A minibinder against ResA from Planctomycetes bacterium Poly30

The starting design was an 83-residue minibinder that lay mainly against loops of the thiol-disulfide oxidoreductase ResA. All structures and binding effects here were computed, not measured, and may be mistaken.

Target (possibly one domain of the protein): MLPAAGRTVLVDTRGKSHDINATLASGKQVAFVFWQPWCTSCKAEAPVASQAATRFSSELEVIGVVSGPEGSVDEDAMKEALFSWGMTYPSIRDTSMELTNGLGIEGAPTIVIVNPDGSIAYNAHVAPEEWGHRTTQ

Starting binder: SRLRDIALAAAGRHYARAEVTARRLADGPVEVEVRVRIYPGDGDDPDEEAEERTATFTEPNLVLALGRLFIWIMRQIQEVVNQ

This is the structural model for those sequences.
């Protein structure tokens, strides 16, 4: 389940706002890709998620998420990953843990895809076989 | 170990200390036992007691064990700091 109402605008690491409810209302899915700079499996998933973000941009928005309170993530390592992993999608720093907790995330890597109606289309530790797929729940 | 390094990174700038043990089960899954002590203040108050949290979990492999350990520790620190 998405975070409580009123916290659906997420600010990415470059300061750009992303209105998740507006994206869902437009009929797009949102894929949250949870990662950490020390996570080699997350690094391996980044090209796959980037290709999906490009190929399915009309029906899917991809957003990376780095969970953890302020100070808990090595900022230099995160900056290096943002630079070198080839992520074509923005990432947010979830310092409040509200998004992480609201989606019930228990580890990284985790990919969660949310349907326009707010239902969960996908939740697993690896990329789905098919991106941009919509399911009616 | 890698699990210990992740736990120390997770404890980071919060006044916290983590102890982690792990073992491989039946040639596959990794069982992790973790204990974290968290000091909500800045550590200058000798009367402030650490909050202690523990968990045991099992993941199919080390990668998933590391990711879960990190998120679990972060969640505990967040809960204590936001009290």
């Amino acid at each position: 389940m998405l975070p409580a109402a009123g916290r659906t605008v997420l600010v990415d690491t470059r300061g750009k706002s992303h209105d998740i409810n507006a994206t869902l209302a437009s009929g797009k899915q949102v894929a949250f890709v949870f990662w950490q700079p020390w996570c080699t499996s997350c690094k391996a998933e980044a090209p796959v998620a980037s290709q999906a973000a490009t190929r399915f941009s009309s029906e899917l928005e991809v957003i990376g998420v780095v969970s953890g309170p302020e100070g808990s993530v090595d900022e230099d390592a995160m900056k290096e990953a943002l630079f070198s992993w080839g992520m074509t999608y923005p990432s947010i720093r979830d310092t409040s843990m509200e998004l992480t907790n609201g989606l019930g995330i228990e580890g990284a890597p985790t990919i969660v895809i949310v349907n326009p109606d707010g239902s969960i289309a996908y939740n697993a530790h690896v990329a789905p076989e098919e991106w941009g797929h919509r399911t009616t729940q | 170990s890698r699990l210990r390094d992740i736990a120390l990174a997770a404890a980071g700038r919060h006044y916290a200390r983590a102890e982690v043990t792990a073992r491989r089960l039946a040639d596959g899954p990794v069982e992790v036992e973790v204990r974290v002590r968290i000091y909500p203040g800045d550590g200058d108050d000798p009367d402030e007691e650490a909050e202690e949290r523990t968990a045991t979990f099992t993941e199919p492999n080390l990668v998933l064990a590391l990711g879960r350990l990190f998120i679990w520790i972060m969640r505990q620190i967040q809960e204590v700091v936001n009290q």

The binder's second helix made most of the contacts, running past target W38 and the target loops around P69, M97 and E106. Its first helix also reached target W38. Each step mutated the best design so far, called the parent. Below, target residues are labelled as such, and all others are the binder's.

Step 1 made R2E and I71G. R2 had hydrogen-bonded to the backbone of target W38, and I71 had rested on target E106 and G107. The pair was predicted to impair binding. No reliable pose emerged, perhaps because glycine removed a packing surface and weakened the helix, though the charge reversal may have contributed.

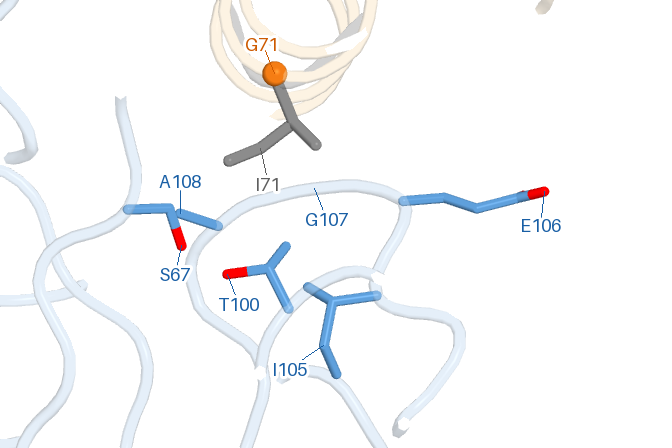
I71G overlaid on the parent's pose near target E106 and G107, with the old side chain gray, the new one orange and target residues blue. Dashes in these pictures mark polar contacts in a single prediction; the text goes by what most predictions agree on, which may be fewer bonds.

Step 2 made I6N, F70Y and Q78W. I6 had touched target W38, F70 target Q36 and W38, and Q78 target P69, S96 and M97. From what the model said, binding likely stayed about the same, so the parent stood. N6 lost its contact, Y70 kept the old partners, and W78 held target S96 and M97 while I77 took over target P69.

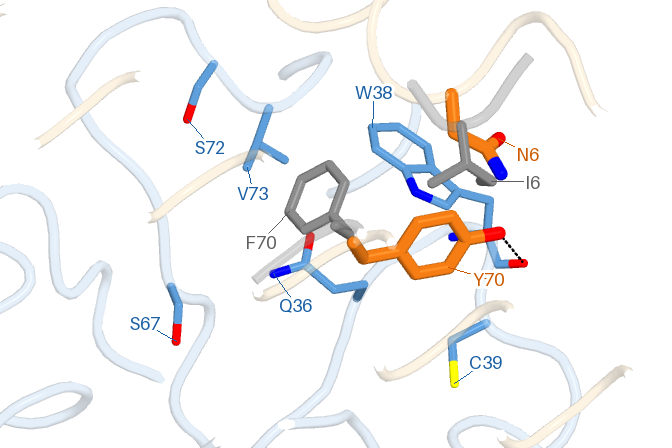
F70Y and I6N with target Q36, W38 and S72.

Step 3 made I6L and V63E. I6 had leaned on target W38, while V63 had only grazed target S41, A108 and P109. With these engineered in, the target was predicted to find a far tighter partner, and the variant became the parent. L6 stayed on target W38. E63 met target C39 and hydrogen-bonded to the backbone of target T40 and S41 and to the serine's side chain. Carboxylates suit backbone amides and hydroxyls, so E63 was the likelier cause, although it was not tested alone.

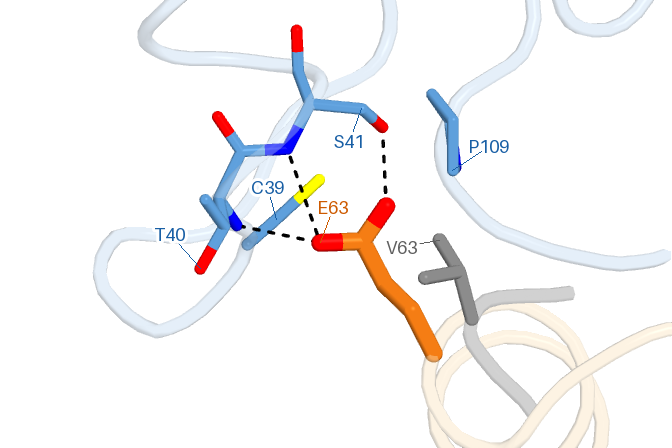
V63E with target C39, T40 and S41.

Step 4 made E63M, L66V and R75F. E63 had bonded to target T40 and S41, L66 had touched target W38, and R75 had hydrogen-bonded to target N101 and the backbone of target I105. Once mutated, the binder was expected to grip far more loosely. It had no dependable pose, plausibly because neither methionine nor phenylalanine could replace those hydrogen bonds.

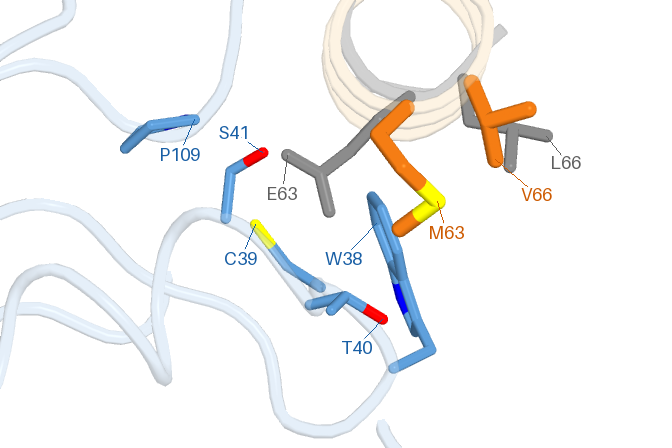
E63M and L66V with target W38, T40 and S41.

Step 5 made L66I, F70N and R75H. L66 and F70 had shared target W38, F70 also meeting target Q36, and R75 had bridged target N101 and I105. In this binder, the mutations reduced predicted binding. I66 and N70 kept their partners, but H75 only brushed target N101, probably being too short for arginine's bonds. Elsewhere, M74 gained target S67 and L64 lost target P109.

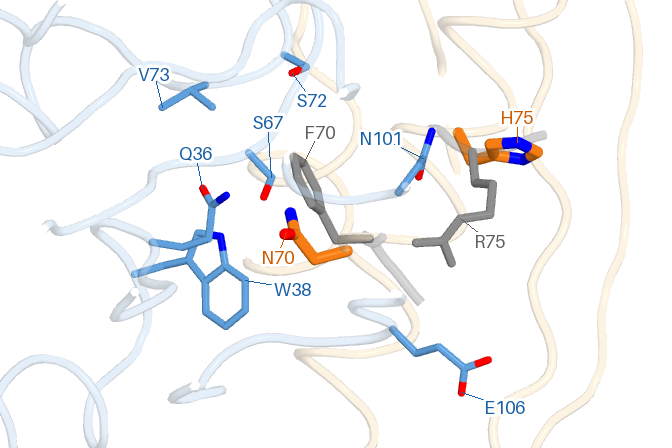
F70N and R75H with target Q36, W38 and N101.

Step 6 made H14P and I71D. H14 had no lasting contact in this parent, and I71 had lain against target E106 and G107. Grafting them onto the parent greatly loosened its modelled grip. The pose became uncertain. Aspartate beside target E106 may have been repelled, and proline may have distorted the binder's loop.

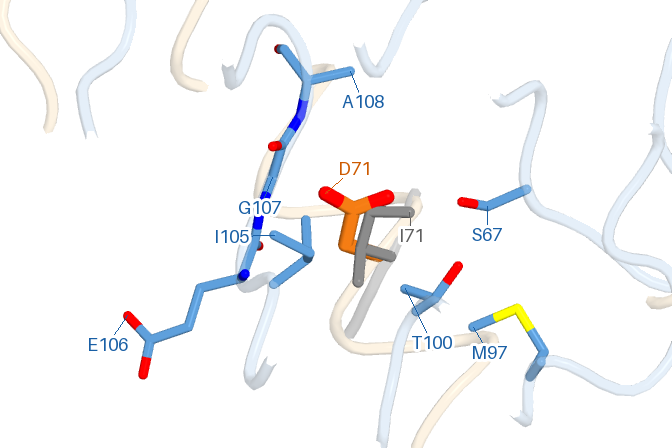
I71D overlaid on the parent's pose near target E106 and G107.

Step 7 made G67L, F70N and Q78R. G67 had skimmed target W38 and E106 through A108, F70 had touched target Q36 and W38, and Q78 target S96 and M97. The set was predicted to impair binding severely, and no convincing pose was found. F70N had been compatible with a pose in step 5, which cast suspicion on the other two, particularly leucine crowding the space glycine had left.

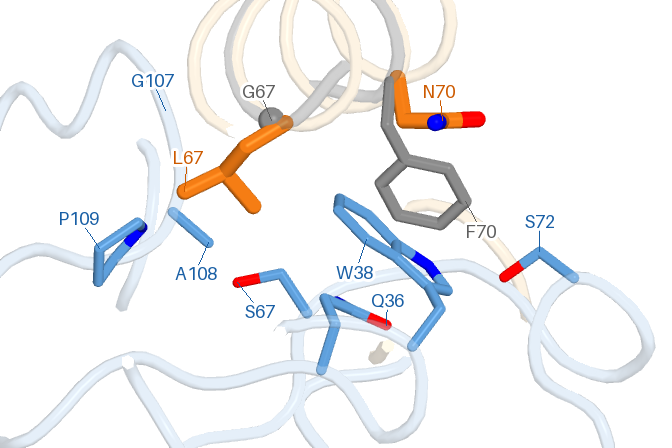
F70N and G67L overlaid on the parent's pose near target Q36, W38 and G107.

Step 8 made F70L and M74R. F70 had covered target Q36 and W38, and M74 had nestled among target G68, P69, S72 and M97. According to the model, the pair likely diminished binding. R74 kept those neighbours and added hydrogen bonds to target Q36 and the backbone of target S67 and S72, but L70 lost target Q36 and L6 lost target W38. The new bonds may not have repaid the lost packing and the cost of enclosing a charge.

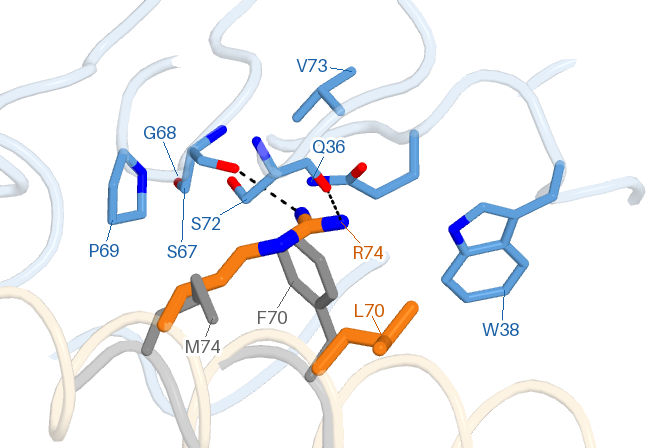
M74R and F70L with target Q36, W38, S67 and S72.

Step 9 made Y15H, L62E and F70Y. Of the old residues, only F70 had steadily touched the target, at Q36 and W38. The target was predicted to find this variant a tighter partner, and it became the parent. Y70 kept its packing and hydrogen-bonded to the backbone of target S72, as did R13, while H14 settled against that serine. Because F70Y had brought no evident gain in step 2, H15 and E62 may have helped indirectly, despite making no stable contact.

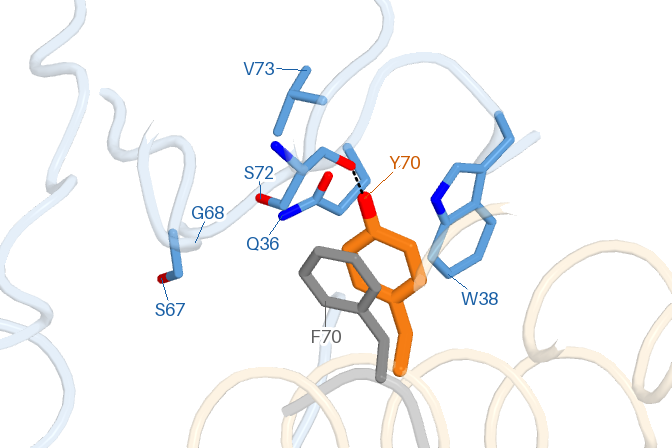
F70Y with target Q36, W38 and S72.

Step 10 made R2K, L6V and R68N. R2 had grazed target W38, L6 had rested on it, and R68 had formed a salt bridge with target E106. With these in place, the binder was expected to hold far more loosely. K2 just reached target T40, V6 lost its contact, N68 touched target E106 without the charge pairing, and R13 lost its bond to target S72. No single loss clearly explained the drop.

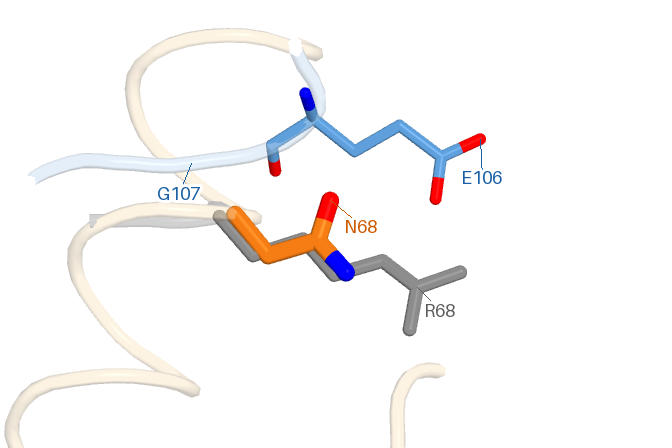
R68N with target E106 and G107.

Step 11 made L64Y, Y70F and M74D. L64 had touched target H125, Y70 target Q36, W38 and S72, and M74 the hollow between target G68 and M97. Together they sharply reduced predicted binding, leaving no trustworthy pose. A short, charged aspartate was probably a poor filling for methionine's largely nonpolar site.

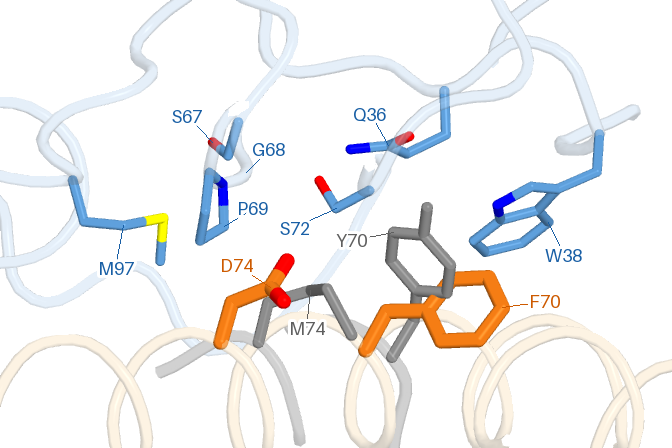
M74D and Y70F with target W38, P69, S72 and M97.

Step 12 made E63L, L64I and I71E. The old residues had met target T40 and S41, target H125, and target E106 and G107, respectively. Grafting in the three greatly loosened the computed grip. The binder took a different pose, with L63 by target W38 and E106 through A108, I64 by target S67, G68 and M97, and E71 close to the like charge of target D74. Losing both polar and nonpolar anchors probably let it shift.

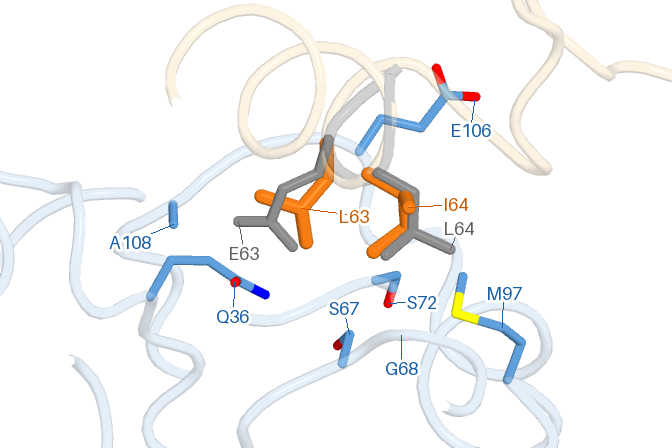
E63L and L64I near target S67, M97 and E106, with the parent overlaid on the variant's pose.

Step 13 made R68H and Y70F. R68 had paired with target E106, and Y70's contacts had included its bond to target S72. The pair was predicted to leave binding about where it was, and the parent stood. H68 still touched target E106, and F70 still covered target Q36 and W38. Both the salt bridge and the tyrosine's hydrogen bond therefore seemed dispensable.

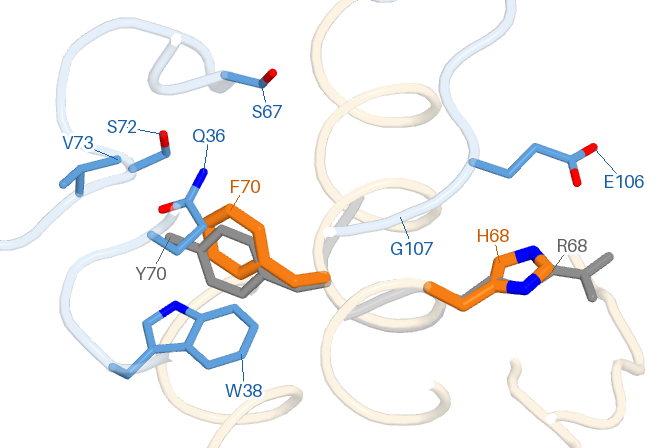
Y70F and R68H with target W38, S72 and E106.

Step 14 made E63A, I71V and R75K. E63 had bonded to target T40 and S41, I71 had touched target E106 and G107, and R75 had bonded to target N101 and I105. The model indicated that binding likely fell a long way. A63 hardly reached the target, and V71 kept its partners. K75 held the backbone of target I105 and touched target M97 but lost target N101, while R13 released target S72. The missing hydrogen bonds were a plausible cause.

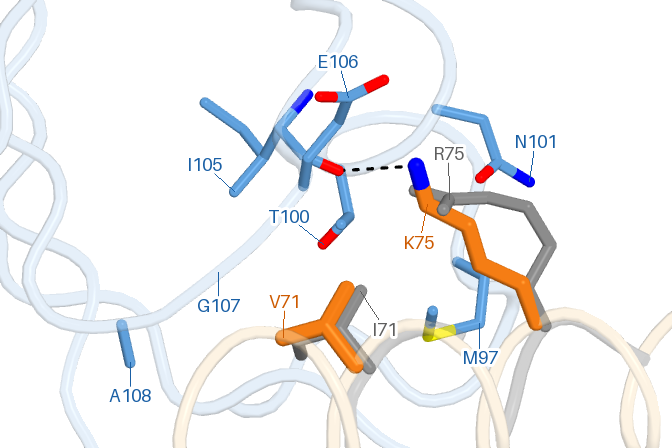
I71V and R75K with target N101, I105 and E106.

Step 15 made R13Y, G67W and M74F. R13 had bonded to target S72, G67 had lain near target W38 and G107, and M74 had sat between target P69 and M97. The target was predicted to find the result a far looser partner. No credible pose formed. As in step 7, bulk at position 67 may have held the helix off the target.

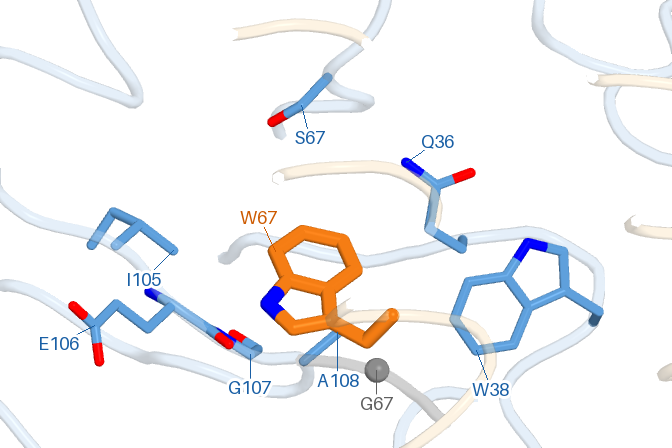
G67W with target W38, E106, G107 and A108.

Step 16 made E63W, Y70F and I71F. E63 had engaged target T40 and S41, Y70 target Q36, W38 and S72, and I71 target E106 and G107. Once these were made, the expected grip was far weaker, and the pose was unresolved. Since step 13 had tolerated Y70F, the large rings at 63 and 71 were the likelier causes.

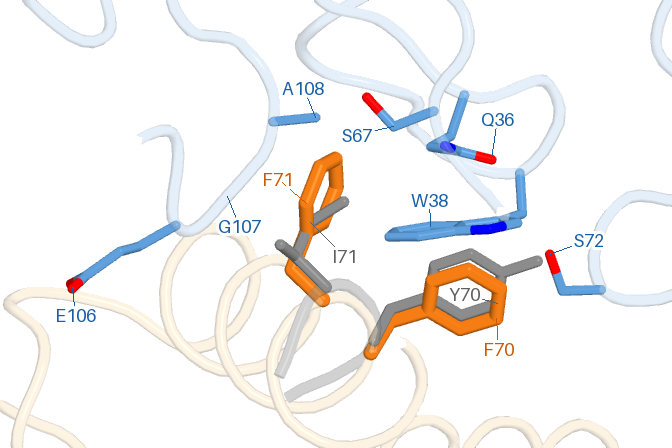
I71F and Y70F with target W38, E106 and G107.

Step 17 made E63D and R68Q. E63 had bonded to target T40 and S41, and R68 had paired with target E106. In this binder, the pair greatly reduced predicted binding. D63 still bonded to target S41 but no longer to target T40, and Q68 merely touched target E106. R13 and H14 left target S72, whose side chain Y70 now bonded, and I71 traded target G107 for T100. With the salt bridge dispensable in step 13, aspartate's shorter reach may have pulled the binder out of position.

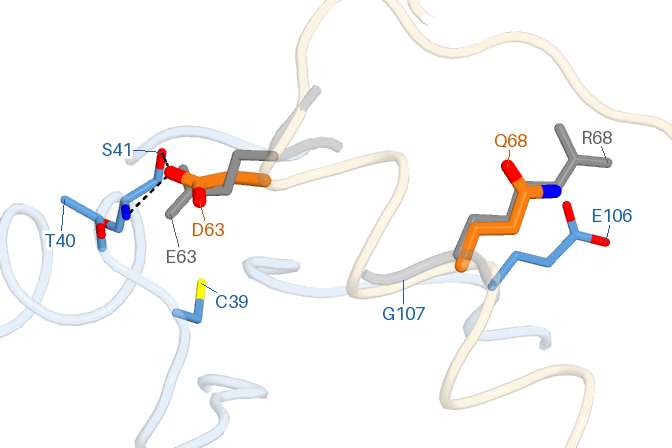
E63D and R68Q with target T40, S41 and E106.

Step 18 made L8E, I73L and V81E. None of the old residues had touched the target consistently. Grafting these onto the parent greatly improved its predicted grip, and they were kept. E8 and L73 made no steady contact, and E81 only skimmed target P69. R13 exchanged its bond to target S72 for a salt bridge with target D74, while E63 lost its bonds to target S41. The contacts did not readily explain so large a gain, which may have come from changes within the binder.

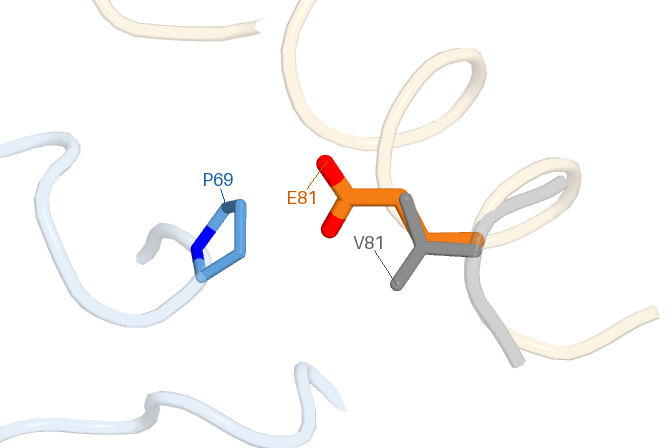
V81E with target P69.

The step 18 design was the best overall, carrying I6L, L8E, Y15H, L62E, V63E, F70Y, I73L and V81E. It had a confidently modelled interface and was predicted to bind far better than the start.

Final binder: SRLRDLAEAAAGRHHARAEVTARRLADGPVEVEVRVRIYPGDGDDPDEEAEERTATFTEPNEELALGRLYIWLMRQIQEVENQ

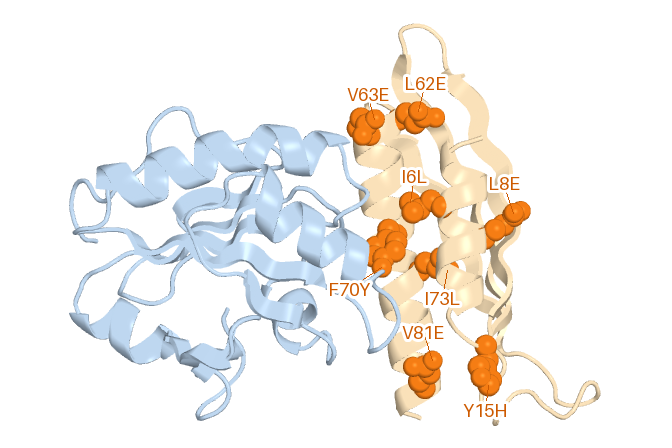
The final complex, with the target pale blue, the binder pale orange and side chains that differ from the start as orange spheres.

The predictions favored nonpolar side chains around target W38: leucines at 6 and 66 and an aromatic ring, tyrosine or phenylalanine, at 70. They favored L64 against target H125, glycine at the close approach of 67, isoleucine at 71 against target E106 and G107, and methionine at 74 between target P69 and M97. Among polar residues, they favored R75 bonding to target N101 and I105 and R13 pairing with target D74, with H14 and Q78 lying against neighbouring target loops. Glutamate was preferred at 63, although it was no longer among the final design's main contacts. The changes to avoid, on these predictions, were bulk at 67, acids at 71, charge at 74, and replacement of E63 or R75. Every step changed several residues, so these preferences remained inferences.